# Shaping a minibinder against a DUF4157 domain-containing protein

Our target is a DUF4157 domain-containing protein from unclassified Chloroflexota, or possibly one domain of it: MRVIRYCGRERLPGGERIWRRLALRAGFAGTLCVFGYGVGGRPGGEQRKAERTGELGGIGLADYEPGLIRVWLPCACQAADLDPDQLAAEGSDPLSSFAHELGHHVQHRRRGAYWNEAVAERYGRLLLRELS

Our starting design is a minibinder of 70 residues: PANLPPEAFHLLFWAAYIGAYETSPKALRLVIESDASEEVRRKAQEALDKVEKGDEKPSDVVSDFIESIF

Let's look at the site. The binder's helix 1 lays Phe13, Trp14 and Tyr17 across a largely nonpolar target surface that includes Pro13, Leu73, Leu87, Pro94 and Leu95. Helix 4 runs beside the target loop from Arg11 to Gly15, and helix 2 reaches target Pro84 and Asp85.

All the structures and binding effects we discuss are computed predictions, with nothing measured in a laboratory. Each mutant is built from, and compared with, the best design so far, which we call the baseline.

## Helix 1 and its flanks

Here's what His10→Tyr, Ile18→Val, Asp64→Gly and Phe70→Tyr do to this binder: they sharply lower its predicted affinity. In the baseline, His10 hydrogen-bonds to target Asp93, Asp64 pairs with target Arg11, and Phe70 rests on target Ile18 and Leu131. Glycine cannot keep that salt bridge and tends to loosen helices. But the mutant has no reliable modelled position, so we cannot single out a cause.

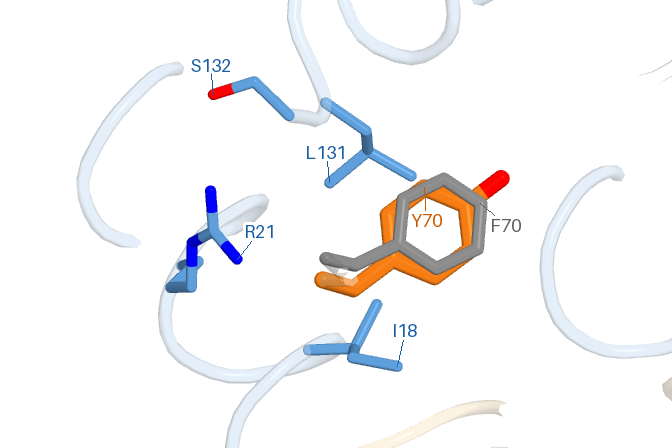
Phe70→Tyr, with the old side chain in gray, the new one in orange, and target Ile18, Arg21, Leu131 and Ser132 in blue. Throughout, dashed lines are the polar contacts of just the one model drawn; the text counts only contacts that most of the models share.

Versus the baseline, Asp60→Phe is predicted to bind far worse. The binder's Asp60 only grazes target Arg11, and the mutant's placement is uncertain. Removing a negative charge near an arginine may matter, but so faint a contact doesn't explain so large a loss.

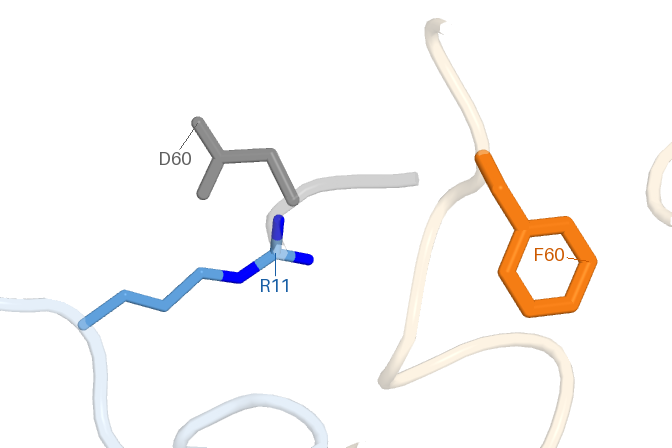
Asp60→Phe near target Arg11, with the mutant laid onto the earlier design's pose.

If we test Ala2→Glu, Trp14→Lys, Ile18→Leu and Phe70→Met together, the mutant is expected to come out far behind the baseline. No dependable complex emerges. The natural suspect is the loss of binder Trp14, whose ring spreads over target Ile59, Leu82, Leu87 and Pro94. Lysine would bring a charge into those greasy surroundings, although the other replacements may contribute.

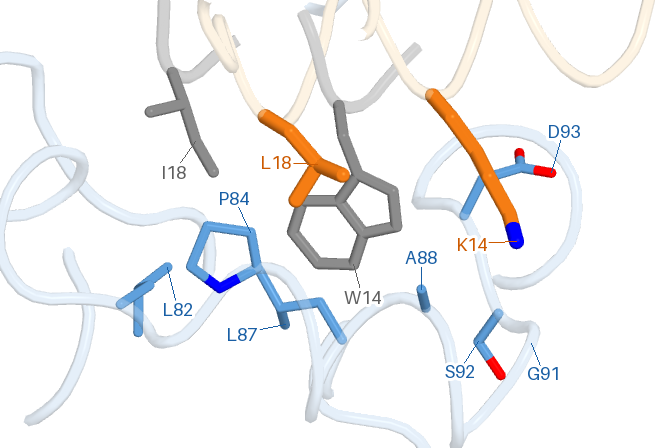
Trp14→Lys and Ile18→Leu beside target Leu82, Pro84, Leu87 and Asp93.

## The patch around target Pro13 and Leu95

It is the Phe13→Lys mutant we assess here, and its predicted binding is far weaker than the baseline's. The binder's Phe13 sits among target Pro13, Gly14, Ile18, Asp93 and Leu95. You might expect lysine to pair with that aspartate, yet the mutant finds no convincing fit. Burying a charge among the nonpolar neighbors probably costs too much.

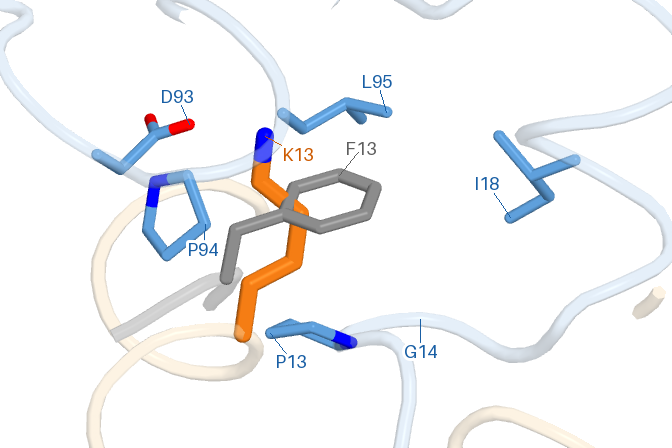
Phe13→Lys among target Pro13, Ile18, Asp93 and Leu95.

Predicted binding with Phe13→Asn worsens greatly. Again the binder cannot be placed with confidence. Asparagine is neutral, so charge cannot be the whole story at this position. Both single replacements suggest that the patch between target Pro13 and Leu95 prefers hydrophobic cover.

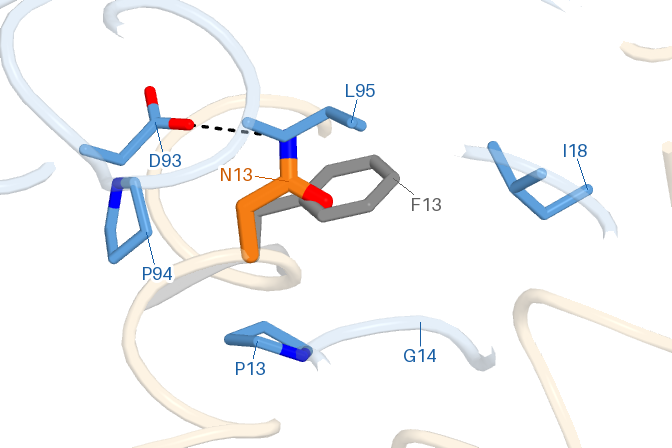
Phe13→Asn with target Pro13, Gly14, Ile18 and Leu95.

Note that Phe9→Asp, Phe13→Lys, Lys26→Ala and Asp60→Ala are expected to weaken the complex severely. We have no trustworthy structure, but lysine at binder position 13 already causes a large loss alone. This mutant also gives up the Lys26 salt bridge to target Asp85. Our baseline is still the starting design.

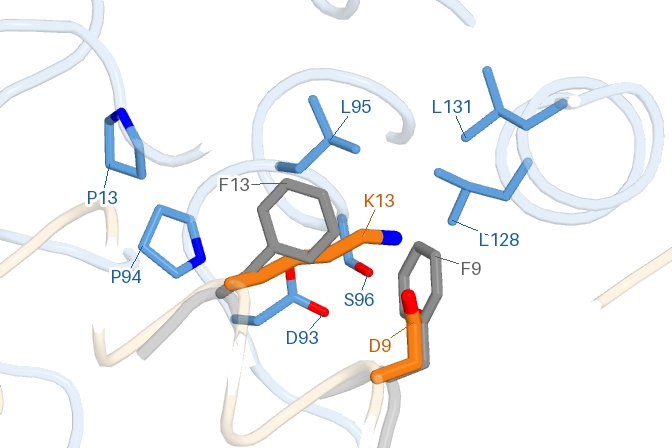
Phe13→Lys and Phe9→Asp, laid onto the earlier design's pose, near target Pro13, Asp93, Leu95 and Leu128.

## The binder's N-terminus and the target's loops

Here's what Pro1→Gln does: it leaves predicted affinity about the same. Either residue merely brushes target Ser132, so there seems to be little to gain or lose. The baseline keeps proline.

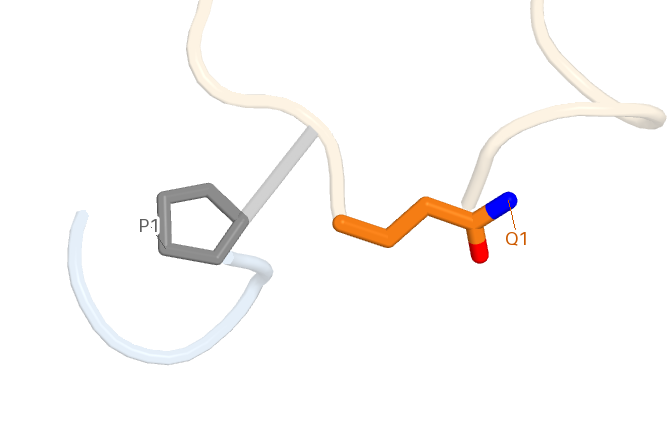
Pro1→Gln, with the old binder laid onto the new pose and no target residue near enough to draw.

Versus the baseline, Tyr17→His is predicted to bind better. Tyrosine lies against target Pro13, Leu73 and Pro94 and hydrogen-bonds to the backbone of target Pro74. Histidine keeps those contacts and adds packing and hydrogen bonds with target Arg9. Its compact ring can both donate and accept hydrogen bonds, which plausibly suits this partly polar spot. Although binder Trp14 loses its bond to the target's Ser92 backbone, His17 joins the baseline.

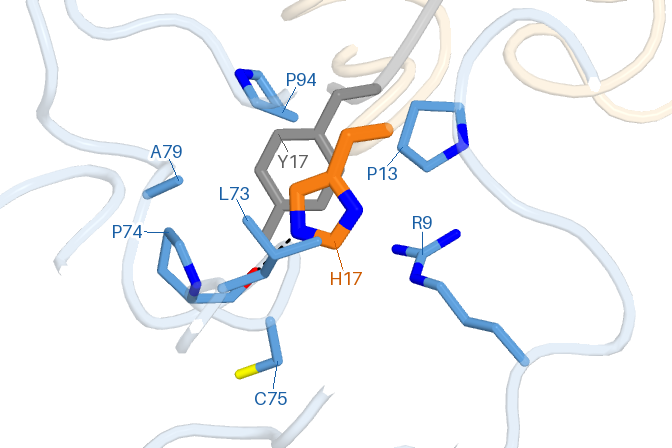
Tyr17→His among target Arg9, Pro13, Leu73, Pro74 and Pro94.

If Glu7→Met, Phe13→Ile, Ser63→Asn and Ile66→Asn are tested, we expect the mutant to land far behind the baseline. The binder's Ile13 holds target Pro13 and Leu95 but no longer reaches target Ile18, while Met7 and Asn63 each pick up contacts. Binder Asn66 still meets target Gly14, now with a polar group in place of a hydrocarbon. That may be costly, but the contacts offer no clear explanation.

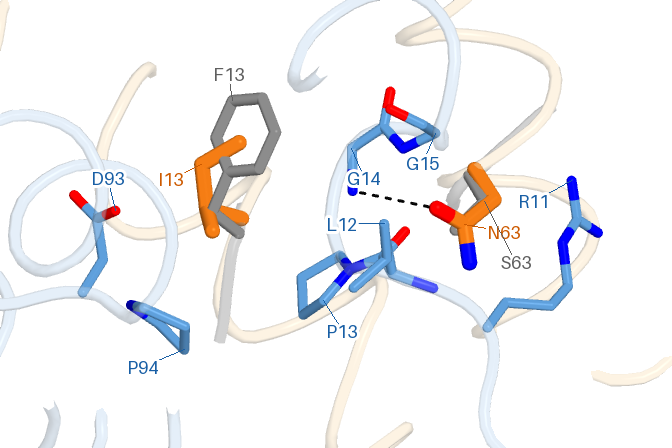
Phe13→Ile and Ser63→Asn beside target Arg11, Pro13, Gly14, Gly15 and Asp93.

It is the mutant with Trp14→Phe, Ala16→Ile, Ile18→Leu and Ile66→Val that we assess next, and its computed binding is far weaker than the baseline's. Every replacement stays hydrophobic, yet no reliable arrangement appears. Shape may be the issue: phenylalanine could underfill the space by target Ile59 and Leu87, and isoleucine at binder position 16 could crowd target Pro13.

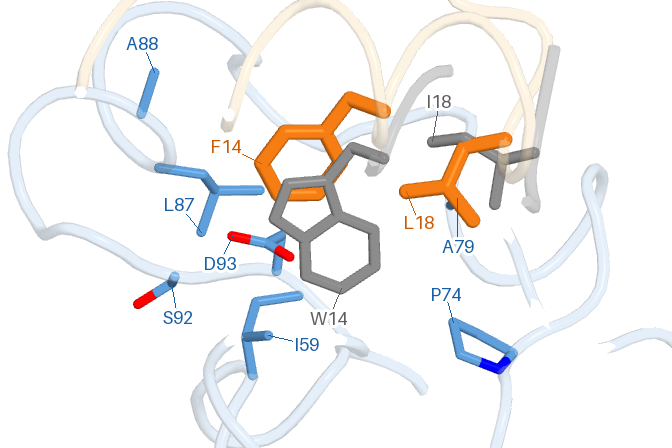
Trp14→Phe and Ile18→Leu near target Ile59, Pro74, Ala79 and Leu87.

Modelled binding with Phe9→Leu, His17→Tyr, Lys26→Tyr and Ser63→Asn worsens. Returning binder position 17 to tyrosine removes the hydrogen bonds to target Arg9, consistent with our earlier comparison. At binder position 26, the salt bridge to target Asp85 becomes a hydrogen bond. Either change could contribute, and the baseline stands.

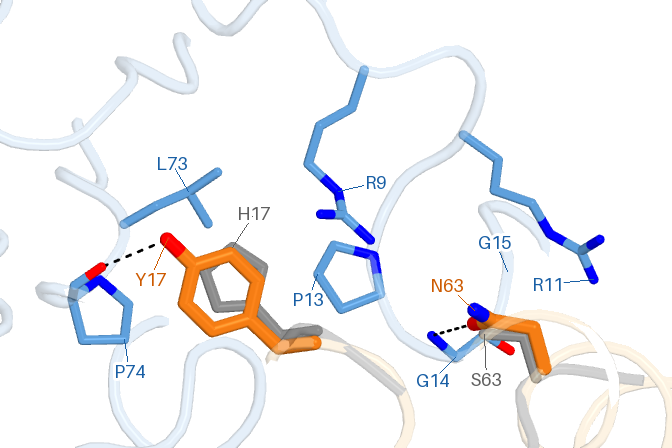
His17→Tyr and Ser63→Asn with target Arg9, Arg11, Gly14 and Pro74.

## The target's C-terminus and the center of the site

Note that Ala2→Leu, Phe9→Leu, Phe13→Ile and Ser63→Asn are expected to strengthen the complex. The binder's Leu2 settles against target Ser132 and forms a backbone hydrogen bond with it, while binder His10 gains bonds to the backbone of target Leu87 and Glu90. These gains may offset the shorter reach of binder Leu9 and Ile13. Apart from Leu2, each replacement has already appeared in a losing mutant, so context seems to matter. We carry all four forward.

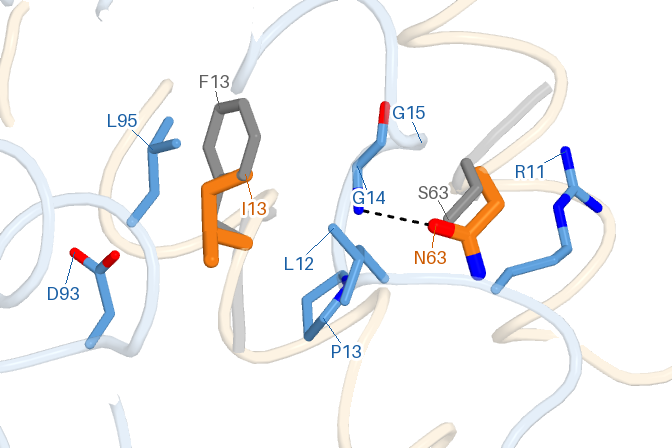
Phe13→Ile and Ser63→Asn near target Arg11, Pro13, Gly14 and Leu95.

Here's what Leu4→Ile, Ile13→Asn, His17→Met and Thr23→Val do: they cut predicted affinity steeply. The complex is too uncertain to read, so we reason from the baseline. Asparagine again makes binder position 13 polar, and methionine cannot reproduce the histidine side chain's hydrogen bonds to target Arg9 and Pro74.

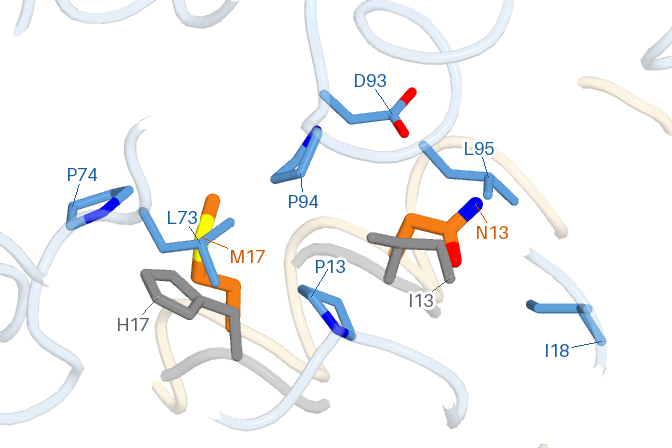
His17→Met and Ile13→Asn among target Pro13, Leu73, Pro74 and Leu95.

Versus the baseline, the mutant with Pro1→Ser, Pro6→Leu, Glu7→Pro and Ile18→Leu is predicted to bind better. Binder positions 6 and 7, previously without lasting contacts, both engage: Leu6 lies on target Leu128 and Arg129, and Pro7 on target Ala88. Binder Leu18 keeps isoleucine's partners, target Ala76 and Ala79, and binder Leu4 adds a backbone hydrogen bond to target Ser132. The wider nonpolar footprint is a plausible reason, though no replacement is isolated. All four enter the baseline.

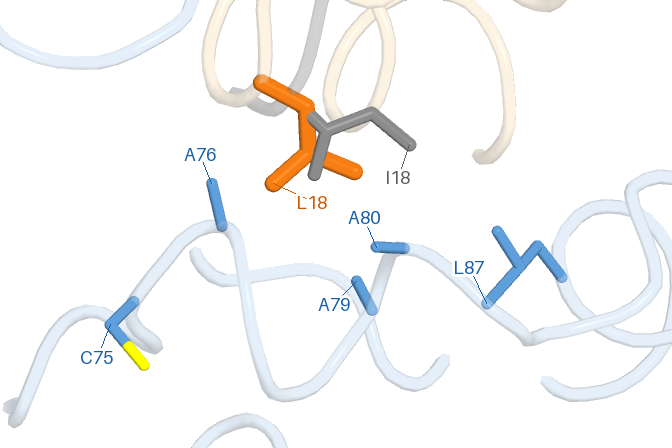
Ile18→Leu beside target Cys75, Ala76, Ala79 and Leu87.

If we test Ser1→Pro, Leu9→Phe, Ile13→Phe and His17→Trp, the prediction puts them far behind the baseline. The larger rings do reach further, with binder Trp17 touching target Cys7 and Arg9. Meanwhile, binder residues 2 through 4 lose backbone hydrogen bonds to target Ser132. Perhaps the extra bulk shifts the helix and unseats its N-terminal end.

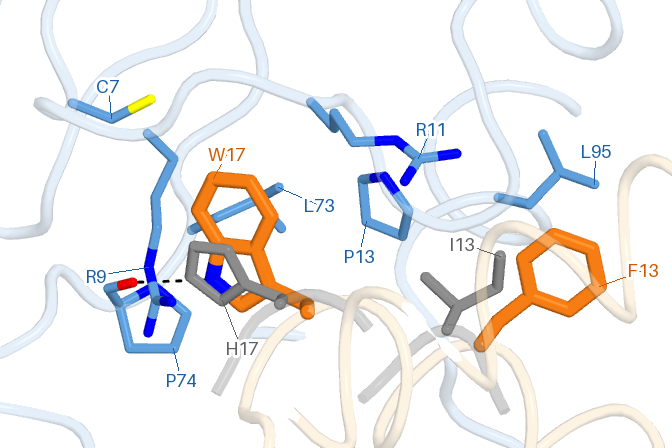
His17→Trp and Ile13→Phe with target Cys7, Arg9, Pro13, Pro74 and Leu95.

## Helix 1 and the binder's C-terminal end

It is the combination of Leu6→Ala, Ile13→Phe, Glu67→Asp and Phe70→Ile that we assess now, and its predicted binding is far weaker than the baseline's. Alanine falls short of target Leu128 and Arg129. Binder Asp67 switches its salt bridge from target Arg11 to Arg17, and binder Ile70 lets go of target Leu131 and Arg21. Shortening these outer side chains probably costs more than any packing regained in the center.

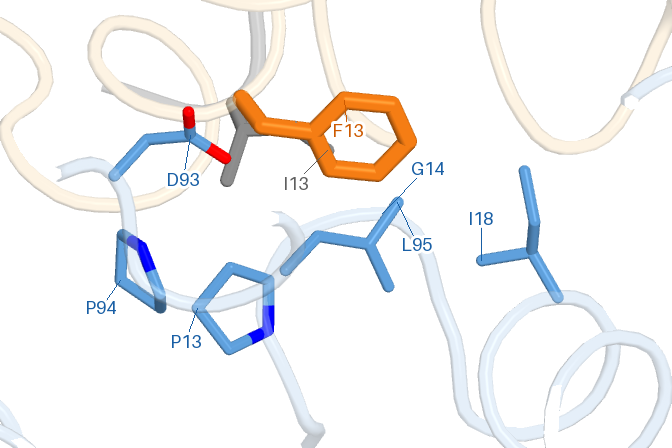
Ile13→Phe among target Pro13, Gly14, Ile18 and Leu95.

Computed binding with His10→Glu, Ile13→Phe, Ile66→Leu and Glu67→Lys worsens sharply. Where histidine hydrogen-bonds to target Asp93 and Ser96, glutamate puts a like charge beside that aspartate, even though it also pairs with target Arg125. Binder positions 64 and 67 both lose their salt bridges to target Arg11. Mismatched charge is a likely explanation.

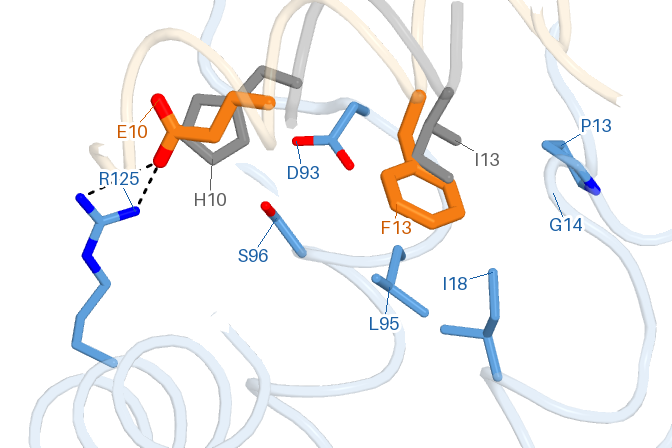
Ile13→Phe and His10→Glu near target Pro13, Asp93, Ser96 and Arg125.

Note that Leu6→Ile is expected to leave the complex about as strong as before. Isoleucine keeps the contact with target Leu128 and drops the one with target Arg129, which suggests that either aliphatic shape serves here. The baseline retains leucine.

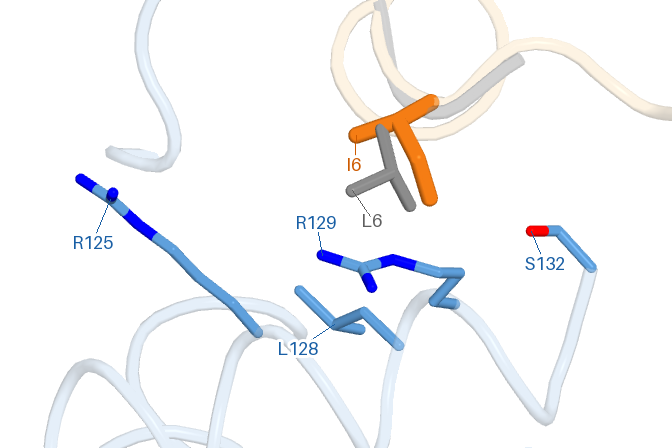
Leu6→Ile beside target Arg125, Leu128, Arg129 and Ser132.

Here's what Leu6→Lys, Ile13→Phe, Trp14→Tyr and Phe70→Ala do: they greatly lower predicted affinity. Binder Lys6 finds no stable partner, Tyr14 loses tryptophan's contacts with target Pro74 and Ser92, and Ala70 cannot reach target Leu131. Backbone bonds to target Ser132 go as well. With losses so widely spread, we cannot assign the blame to one replacement.

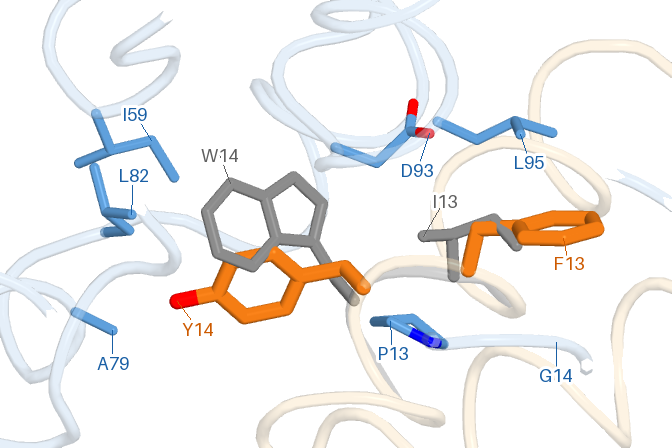
Trp14→Tyr and Ile13→Phe with target Pro13, Ile59, Ala79, Leu82 and Leu95.

## The whole interface

The best design overall is predicted to bind far better than the start. It carries Pro1→Ser, Ala2→Leu, Pro6→Leu, Glu7→Pro, Phe9→Leu, Phe13→Ile, Tyr17→His, Ile18→Leu and Ser63→Asn.

Here is its sequence: SLNLPLPALHLLIWAAHLGAYETSPKALRLVIESDASEEVRRKAQEALDKVEKGDEKPSDVVNDFIESIF

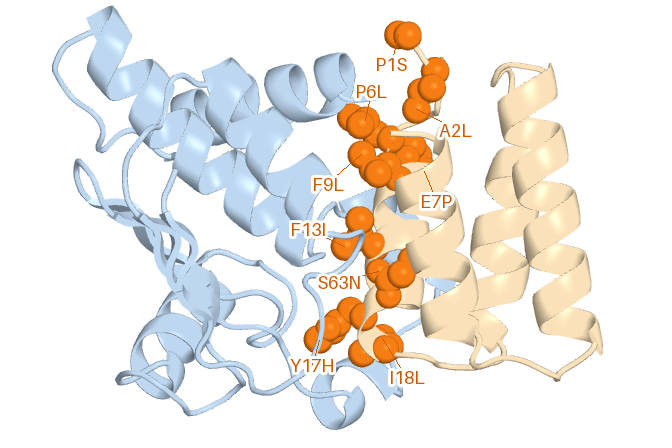
The whole final complex, with the target in pale blue, the binder in pale orange, and side chains that differ from the start as orange spheres.

So what does this target want? At the center, the predictions favor a hydrophobic side chain at binder position 13, over target Pro13 and Leu95, and tryptophan at 14, against target Ile59 and Leu87. They favor histidine at 17, bonded to the target's Pro74 backbone. That is the only gain traced to a single replacement, although its bonds to target Arg9 do not persist in the final model.

Around that center, the evidence comes mostly from combined replacements. The predictions favor leucine or isoleucine at binder position 6, on target Leu128, and histidine at 10, beside target Asp93, with the backbone of binder residues 2 through 4 holding target Ser132. They also favor matched charges, with binder Lys26 facing target Asp85 and binder Asp64 and Glu67 facing target Arg11, and a phenylalanine at binder position 70 spanning target Ile18 and Leu131.

On the binder, the predictions argue most directly against polar or charged residues at 13 and phenylalanine at 60. More tentatively, they warn against replacing Trp14, putting an acid at 10 or a base at 67, and trimming the nonpolar side chains at 6 and 70.